The starting design is a 113-residue nanobody modelled against a DUF6953 family protein from Mycobacteriales. None of these binders has been made or assayed, so all structures and binding effects are predictions.

Target sequence: MSTTKEDIACWMIKQFDDQRTISQYAMVTRIKKTFGPEWVYKNENGNPAIHKGVLAEFRKLHNGSIVWDKSYRQWKDTRNKEN

Starting nanobody: EVQLVESGGGVVQPGGSLRLSCVASRIILSSNPMAWYRQTPGNQRDWLATIMSSGRVAYADSVKGRFTVSRDNAKNTVYLQMNSLRPEDTALYYCRDIRTGYWGQGTLVTVSS

Backbone model:
């Protein structure tokens, strides 16, 4: 396997370079297209979801600075972007 | 607040090498994910590499095999070793703290004959 959970998580962080907010639906769609369907699944409720190991690595990377909004099922990037 | 200072930029000929440094203050880099980016005028910053808390490094395809990221915990410093430099590598190079999003001020690399 040439693609790792850490590679996908790192790629997920980069998606916020251009956007402050990304829905889970949008992120699943992008992961499926970029890395393939093995990294996404339908959860118990039939909703699209991201491989749990990838999500774990993603959380390690941002450590809370990209916040999950359960009501809208989306992530919000709270990091400083000023340069 | 967090401050990141890049250094080591300069003018080199194609095929040459440079080592960039990113020194942090007010954060401990030893377990903190850090990234390198570069930017040319009129363009968005391009991601190059991320060193993860584990020490594993992910690289962009455009630099894989030519660039290497390492960390010196004693000096609170992350390095970008750039080999086989090309004119297309000419850019302002930044380090970034992944968790806070803070950027350094950048160090200029010019690859020109």
């Amino acid at each position: 396997m040439s693609t790792t959970k850490e590679d996908i998580a790192c790629w997920m962080i980069k998606q916020f370079d251009d956007q402050r907010t990304i829905s889970q639906y949008a992120m699943v769609t992008r992961i499926k297209k970029t890395f393939g369907p093995e990294w996404v699944y339908k959860n118990e409720n039939g909703n699209p979801a991201i491989h749990k190991g990838v999500l774990a690595e993603f959380r390690k990377l941002h450590n809370g600075s990209i916040v999950w909004d359960k009501s809208y099922r989306q992530w919000k990037d709270t990091r400083n972007k000023e340069n | 607040e967090v401050q990141l200072v890049e250094s080591g930029g300069g003018v080199v000929q194609p095929g040459g090498s440079l080592r960039l440094s990113c020194v942090a203050s007010r954060i401990i880099l030893s377990s903190n994910p850090m990234a390198w980016y570069r930017q040319t005028p009129g363009n968005q910053r391009d991601w190059l590499a991320t060193i993860m808390s584990s020490g594993r490094v992910a690289y962009a395809d455009s630099v894989k095999g030519r660039f290497t990221v390492s960390r010196d915990n004693a000096k609170n410093t992350v390095y970008l070793q750039m080999n086989s430099l090309r004119p297309e590598d000419t850019a302002l190079y930044y380090c970034r703290d992944i968790r806070t999003g803070y950027w350094g001020q950048g160090t200029l690399v010019t690859v020109s004959s």

Numbering runs sequentially along each chain, without an antibody scheme. The binder's CDR2 lies against a target helix, with Met52, Ser54 and Arg56 around target Glu6, and Thr50 and Ala58 against target Cys10. Framework Trp47 meets target Cys10 and Lys14, while binder Tyr37 and Arg96 engage target Asp17. Pro33 of CDR1 rests on target Leu61, and CDR3 reaches from that helix to the target loops carrying Ser65 and Asn80.

## Positions 58 and 100

Changing alanine 58 to isoleucine and threonine 100 to glutamine is strongly favored by the calculation. Ile58 keeps alanine's contact with target Cys10 and also reaches Glu6, plausibly filling space beside the helix. Gln100 retains the backbone hydrogen bond with target Asn80, and binder Met52 gains contact with target Leu61. Neither change can be credited alone, and this variant becomes the parent sequence.

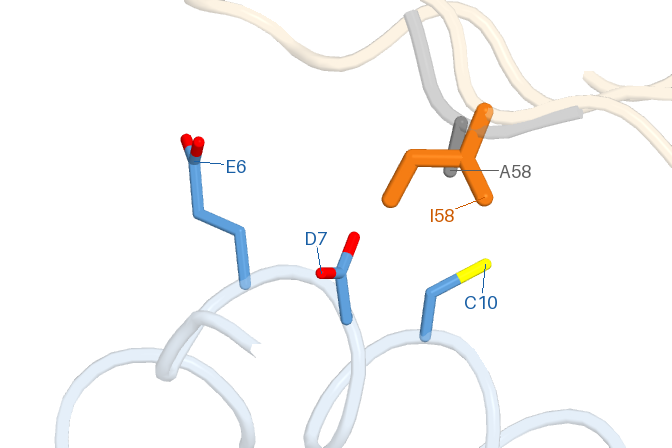
Alanine 58 (gray) to isoleucine (orange), with target Glu6, Asp7 and Cys10 in blue. Each close-up shows one of several predicted models, with close polar atoms joined by dashes; the text goes by what most predictions agree on, which may be fewer bonds.

## Positions 58 and 98

With isoleucine 58 to tyrosine and isoleucine 98 to alanine, predicted binding is much weaker. No reliable pose emerges, so the parent's contacts are the only guide. Tyrosine may be too bulky beside target Cys10, and alanine too short to reach target Ile13 as Ile98 does.

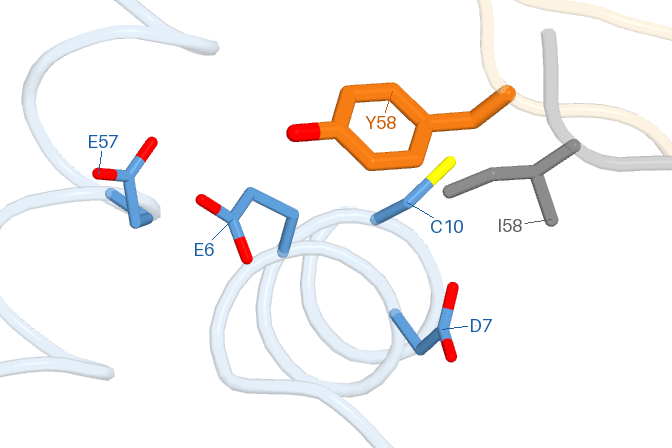
Isoleucine 58 to tyrosine, near target Glu6, Asp7, Cys10 and Glu57.

## Positions 98 and 99

Changing isoleucine 98 and arginine 99 both to aspartate is predicted to be very harmful, and leaves the binder's placement uncertain. In the parent, Arg99 hydrogen-bonds to the backbone of target Lys60 and Leu61. Carbonyls at a helix end suit a positive donor and would probably repel aspartate.

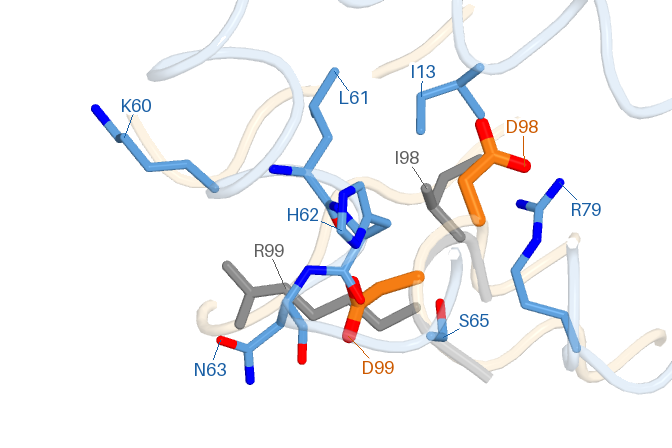
Isoleucine 98 and arginine 99 to aspartate, overlaid on the parent pose near target Ile13, Leu61 and Arg79.

## Positions 50 and 56

Threonine 50 to valine with arginine 56 to glutamate makes predicted affinity fall sharply. The parent's Arg56 forms salt bridges with target Glu6 and Asp7 and a hydrogen bond to Thr4. The variant has no dependable pose, but charge repulsion is a likely cause. Valine also removes a hydroxyl near target Cys10.

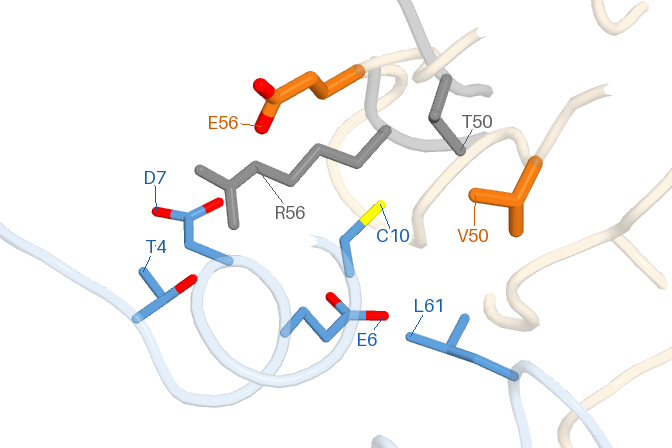
Threonine 50 to valine and arginine 56 to glutamate, with target Thr4, Glu6, Asp7 and Cys10.

## Positions 33 and 99

The variant carrying proline 33 to leucine and arginine 99 to lysine is predicted to bind far worse, and cannot be placed with confidence. Both original residues touch target Leu61. Lysine keeps the charge but lacks arginine's spread of hydrogen-bond donors, while leucine may alter the shape of CDR1.

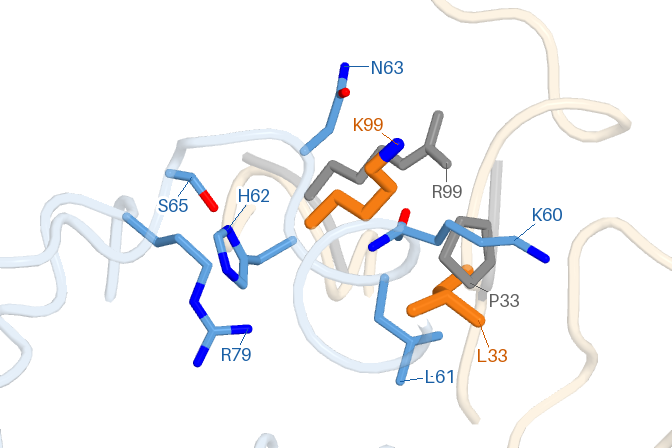
Proline 33 to leucine and arginine 99 to lysine, overlaid on the parent pose near target Lys60 through Asn63.

## Positions 33 and 101

The calculation strongly disfavors proline 33 to tyrosine with glycine 101 to proline. In the parent, Pro33 lies against target Leu61, and Gly101 only grazes target Arg79 and Asn80. The ring may crowd the helix, or the new proline distort CDR3, though no trustworthy structure shows either.

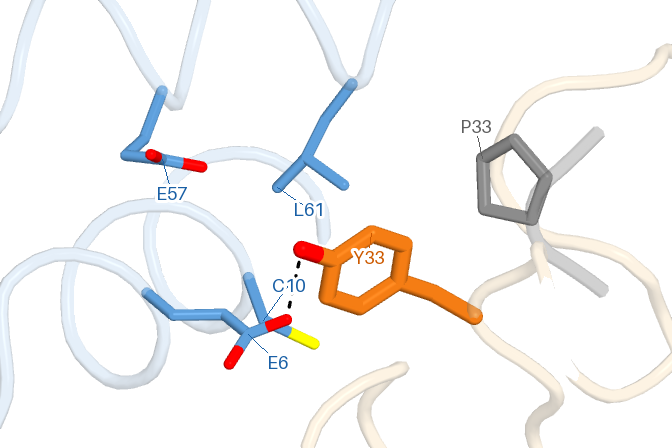
Proline 33 to tyrosine, with target Glu6, Cys10, Glu57 and Leu61.

## Positions 56 and 96

Predicted binding is far weaker after changing arginine 56 to proline and arginine 96 to leucine. The pose is unresolved, but neither replacement can form the parent's salt bridges, from Arg56 to target Glu6 and Asp7 and from Arg96 to target Asp17. Any relief of repulsion between Arg96 and target Arg79 and Lys81 apparently fails to compensate.

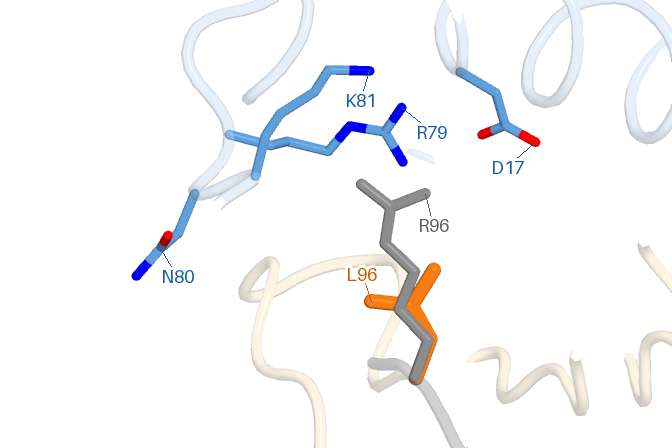
Arginine 96 to leucine, overlaid on the parent pose near target Asp17, Arg79 and Lys81.

## Positions 52 and 54

With methionine 52 to leucine and serine 54 to histidine, predicted affinity rises. Ser54 scarcely reaches target Glu6 in the parent, whereas the longer His54 hydrogen-bonds to it. Leu52 stays against Glu6 but gives up target Leu61, and binder Ile98 loses contact with target Ile13. The new bond may outweigh these losses, although the changes are not tested apart. Both pass into the parent sequence.

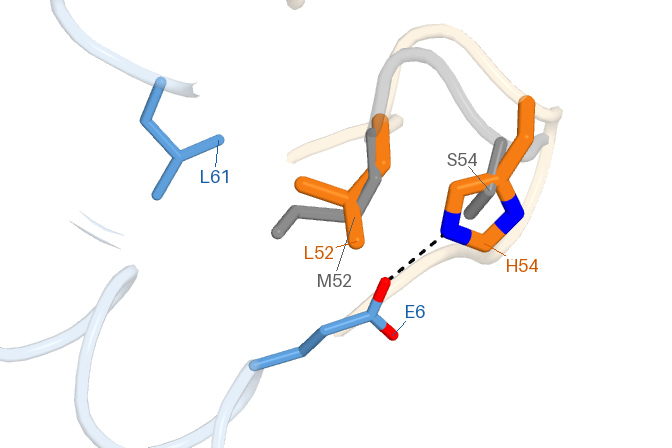
Methionine 52 to leucine and serine 54 to histidine, with target Glu6 and Leu61.

## Positions 99 and 101

Arginine 99 to leucine with glycine 101 to threonine is predicted to bind much worse than this new parent. No clear pose results. Leucine's side chain cannot hydrogen-bond to the backbone of target Lys60 and Leu61, and threonine may restrict the loop near target Asn80.

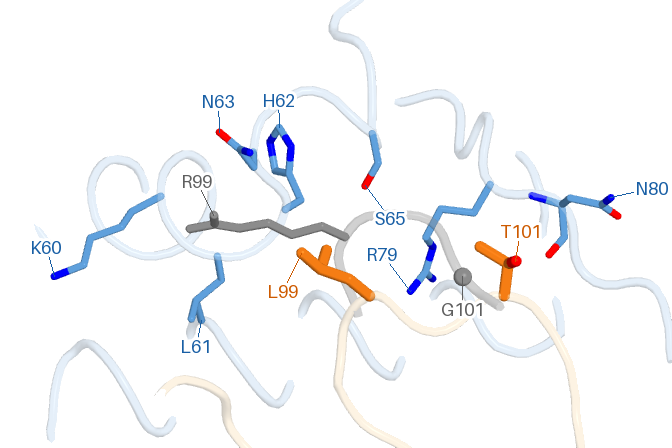
Arginine 99 to leucine and glycine 101 to threonine, with target Lys60, Leu61 and Asn80.

## Positions 29 and 58

Changing leucine 29 to serine and isoleucine 58 to tyrosine is heavily disfavored by the calculation. Leu29 has no stable target contact but may support CDR1 internally. As with the earlier Tyr58 variant, the binder lacks a reliable placement, consistent with crowding at target Cys10.

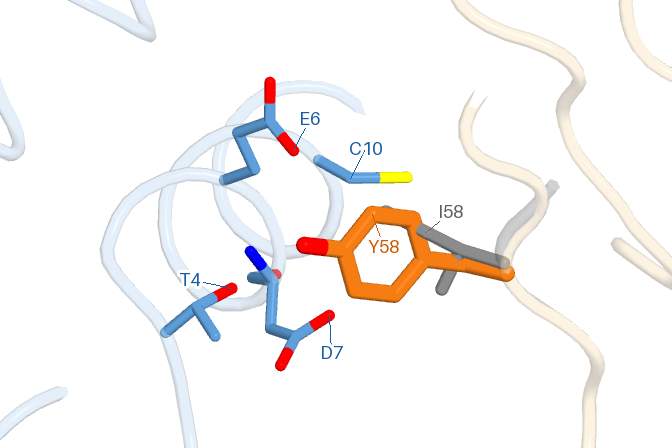
Isoleucine 58 to tyrosine, overlaid on the parent pose near target Thr4, Glu6, Asp7 and Cys10.

## Asparagine at 99 and 100

Predicted affinity falls steeply on changing arginine 99 and glutamine 100 both to asparagine. Asn99 still engages target Leu61, Asn63 and Ser65, but loses the bond to Lys60 and the contact with His62, presumably for lack of reach. Asn100 loses the backbone bond with target Asn80.

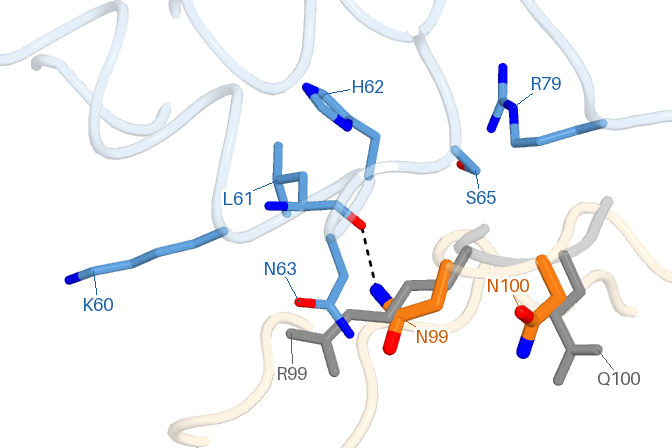
Arginine 99 and glutamine 100 to asparagine, with target Lys60 through Asn63 and Ser65.

## Serine 50 and valine 56

Threonine 50 to serine with arginine 56 to valine is predicted to be highly harmful. Without a credible pose the reasons are inferred: serine offers target Cys10 less surface, and valine cannot pair with target Glu6 and Asp7.

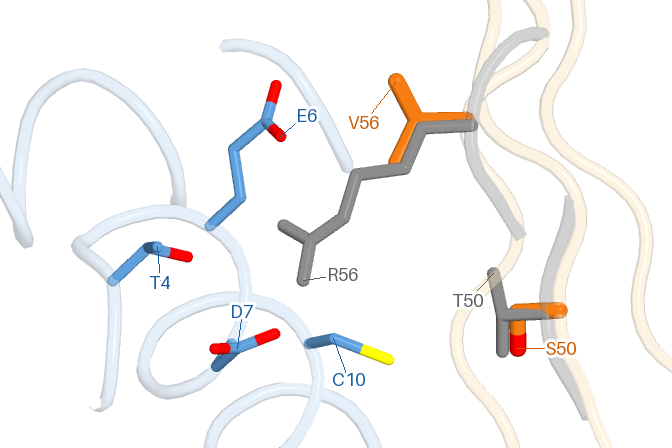
Threonine 50 to serine and arginine 56 to valine, overlaid on the parent pose near target Glu6, Asp7 and Cys10.

## Positions 56 and 58

Changing arginine 56 to phenylalanine and isoleucine 58 to alanine greatly weakens predicted binding. Phe56 lies against target Glu6 and Asp7 without the salt bridges or the bond to Thr4, suggesting that contact alone cannot replace charge. Ala58 still touches target Cys10, and binder Ile98 regains target Ile13.

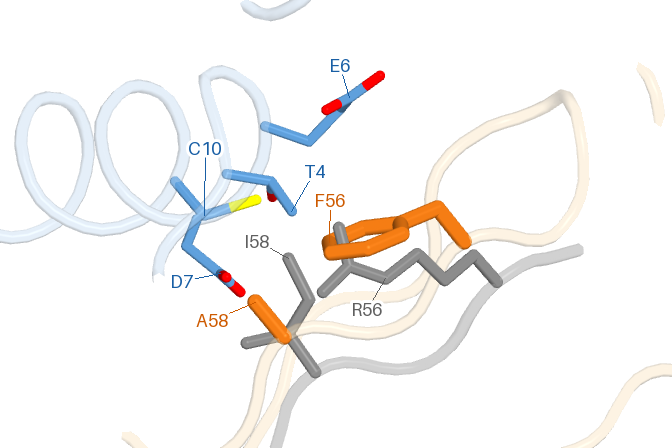
Arginine 56 to phenylalanine and isoleucine 58 to alanine, with target Thr4, Glu6, Asp7 and Cys10.

## Positions 52 and 98

Leucine 52 to arginine with isoleucine 98 to valine is predicted to bind far worse, with no settled pose. The parent's contacts do not explain this, since arginine might suit target Glu6 and valine could keep the backbone bond to target Arg79.

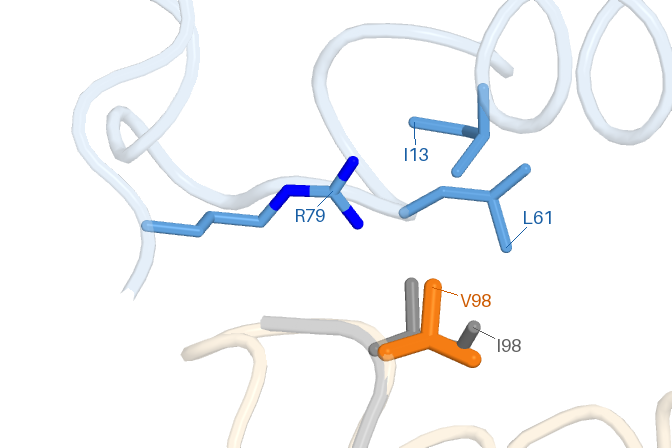
Isoleucine 98 to valine, overlaid on the parent pose near target Ile13, Leu61 and Arg79.

## Aspartate 99 and leucine 100

The calculation strongly disfavors arginine 99 to aspartate with glutamine 100 to leucine, and gives no convincing complex. Aspartate again seems ill suited to the backbone of target Lys60 and Leu61. Leucine's share is unclear, because position 100 meets target Asn80 through its backbone.

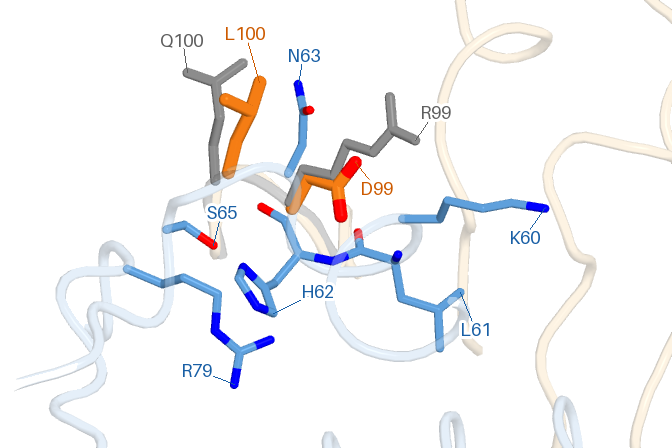
Arginine 99 to aspartate and glutamine 100 to leucine, overlaid on the parent pose near target Lys60 through Asn63.

## Positions 96 and 100

With arginine 96 to tyrosine and glutamine 100 to asparagine, predicted affinity falls a long way and the pose becomes uncertain. Tyrosine cannot reproduce the salt bridge to target Asp17, and asparagine may disturb the backbone pairing with target Asn80.

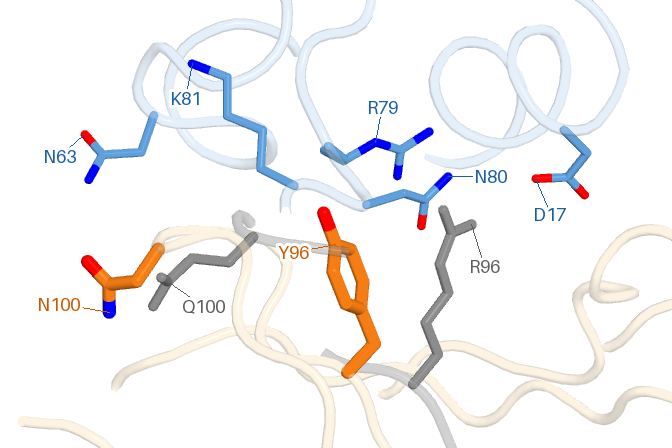
Arginine 96 to tyrosine and glutamine 100 to asparagine, with target Asp17, Arg79 and Asn80.

## Valine 99 and asparagine 100

Changing arginine 99 to valine and glutamine 100 to asparagine is predicted to be very harmful. Val99 keeps target Asn63 and Ser65 but loses Lys60, Leu61 and His62, and binder Arg56 releases target Thr4. Asn100 retains the bond with target Asn80 here, which points tentatively to position 99.

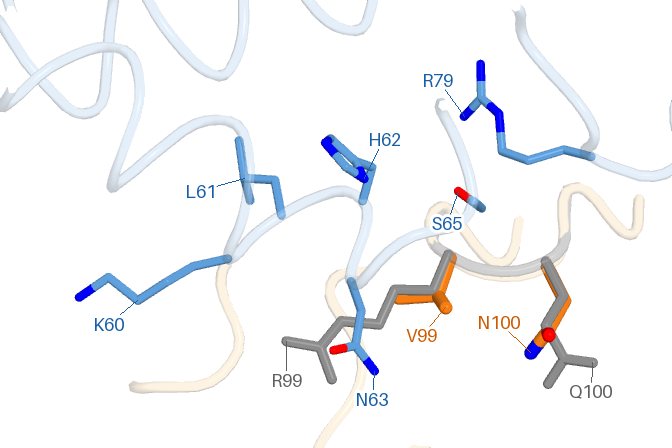
Arginine 99 to valine and glutamine 100 to asparagine, with target Lys60 through Asn63 and Ser65.

## Positions 56 and 100

Arginine 56 to asparagine with glutamine 100 to threonine gives much weaker predicted binding. Asn56 hydrogen-bonds to target Glu6 but loses the salt bridges and the bond to Thr4, the likeliest cost, while Thr100 keeps its bond with target Asn80. New contacts from binder Ile98 to target Ile13 and from binder Trp103 to the backbone of target Lys81 do not compensate.

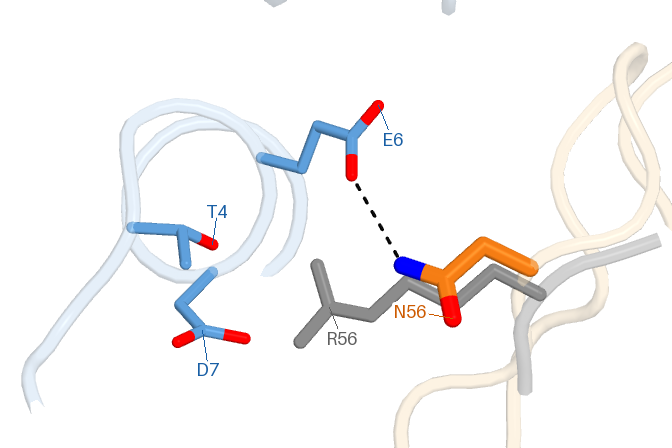
Arginine 56 to asparagine, with target Thr4, Glu6 and Asp7.

## The resulting design

The best design carries Leu52, His54, Ile58 and Gln100. It is predicted to bind far better than the start, with moderate confidence in the modelled interface.

Final nanobody: EVQLVESGGGVVQPGGSLRLSCVASRIILSSNPMAWYRQTPGNQRDWLATILSHGRVIYADSVKGRFTVSRDNAKNTVYLQMNSLRPEDTALYYCRDIRQGYWGQGTLVTVSS

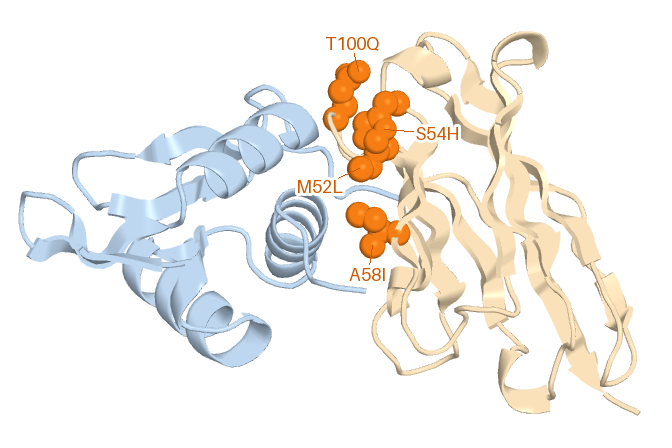
The final complex, with the target pale blue, the binder pale orange and the changed side chains as orange spheres.

The predictions favor a binder with arginine at 56 for target Glu6 and Asp7, at 96 for target Asp17, and at 99 for the backbone of target Lys60 and Leu61. They also favor leucine at 52 with a hydrogen-bonding histidine at 54 beside target Glu6, and an aliphatic isoleucine at 58 over target Cys10 together with glutamine at 100, whose backbone pairs with target Asn80.

Because every variant combines changes, these assignments remain inferences. On that footing, the predictions favor keeping binder Pro33, Thr50, Ile98 and Gly101, and avoiding tyrosine at 58, acidic or neutral replacements for those arginines, and even lysine at 99.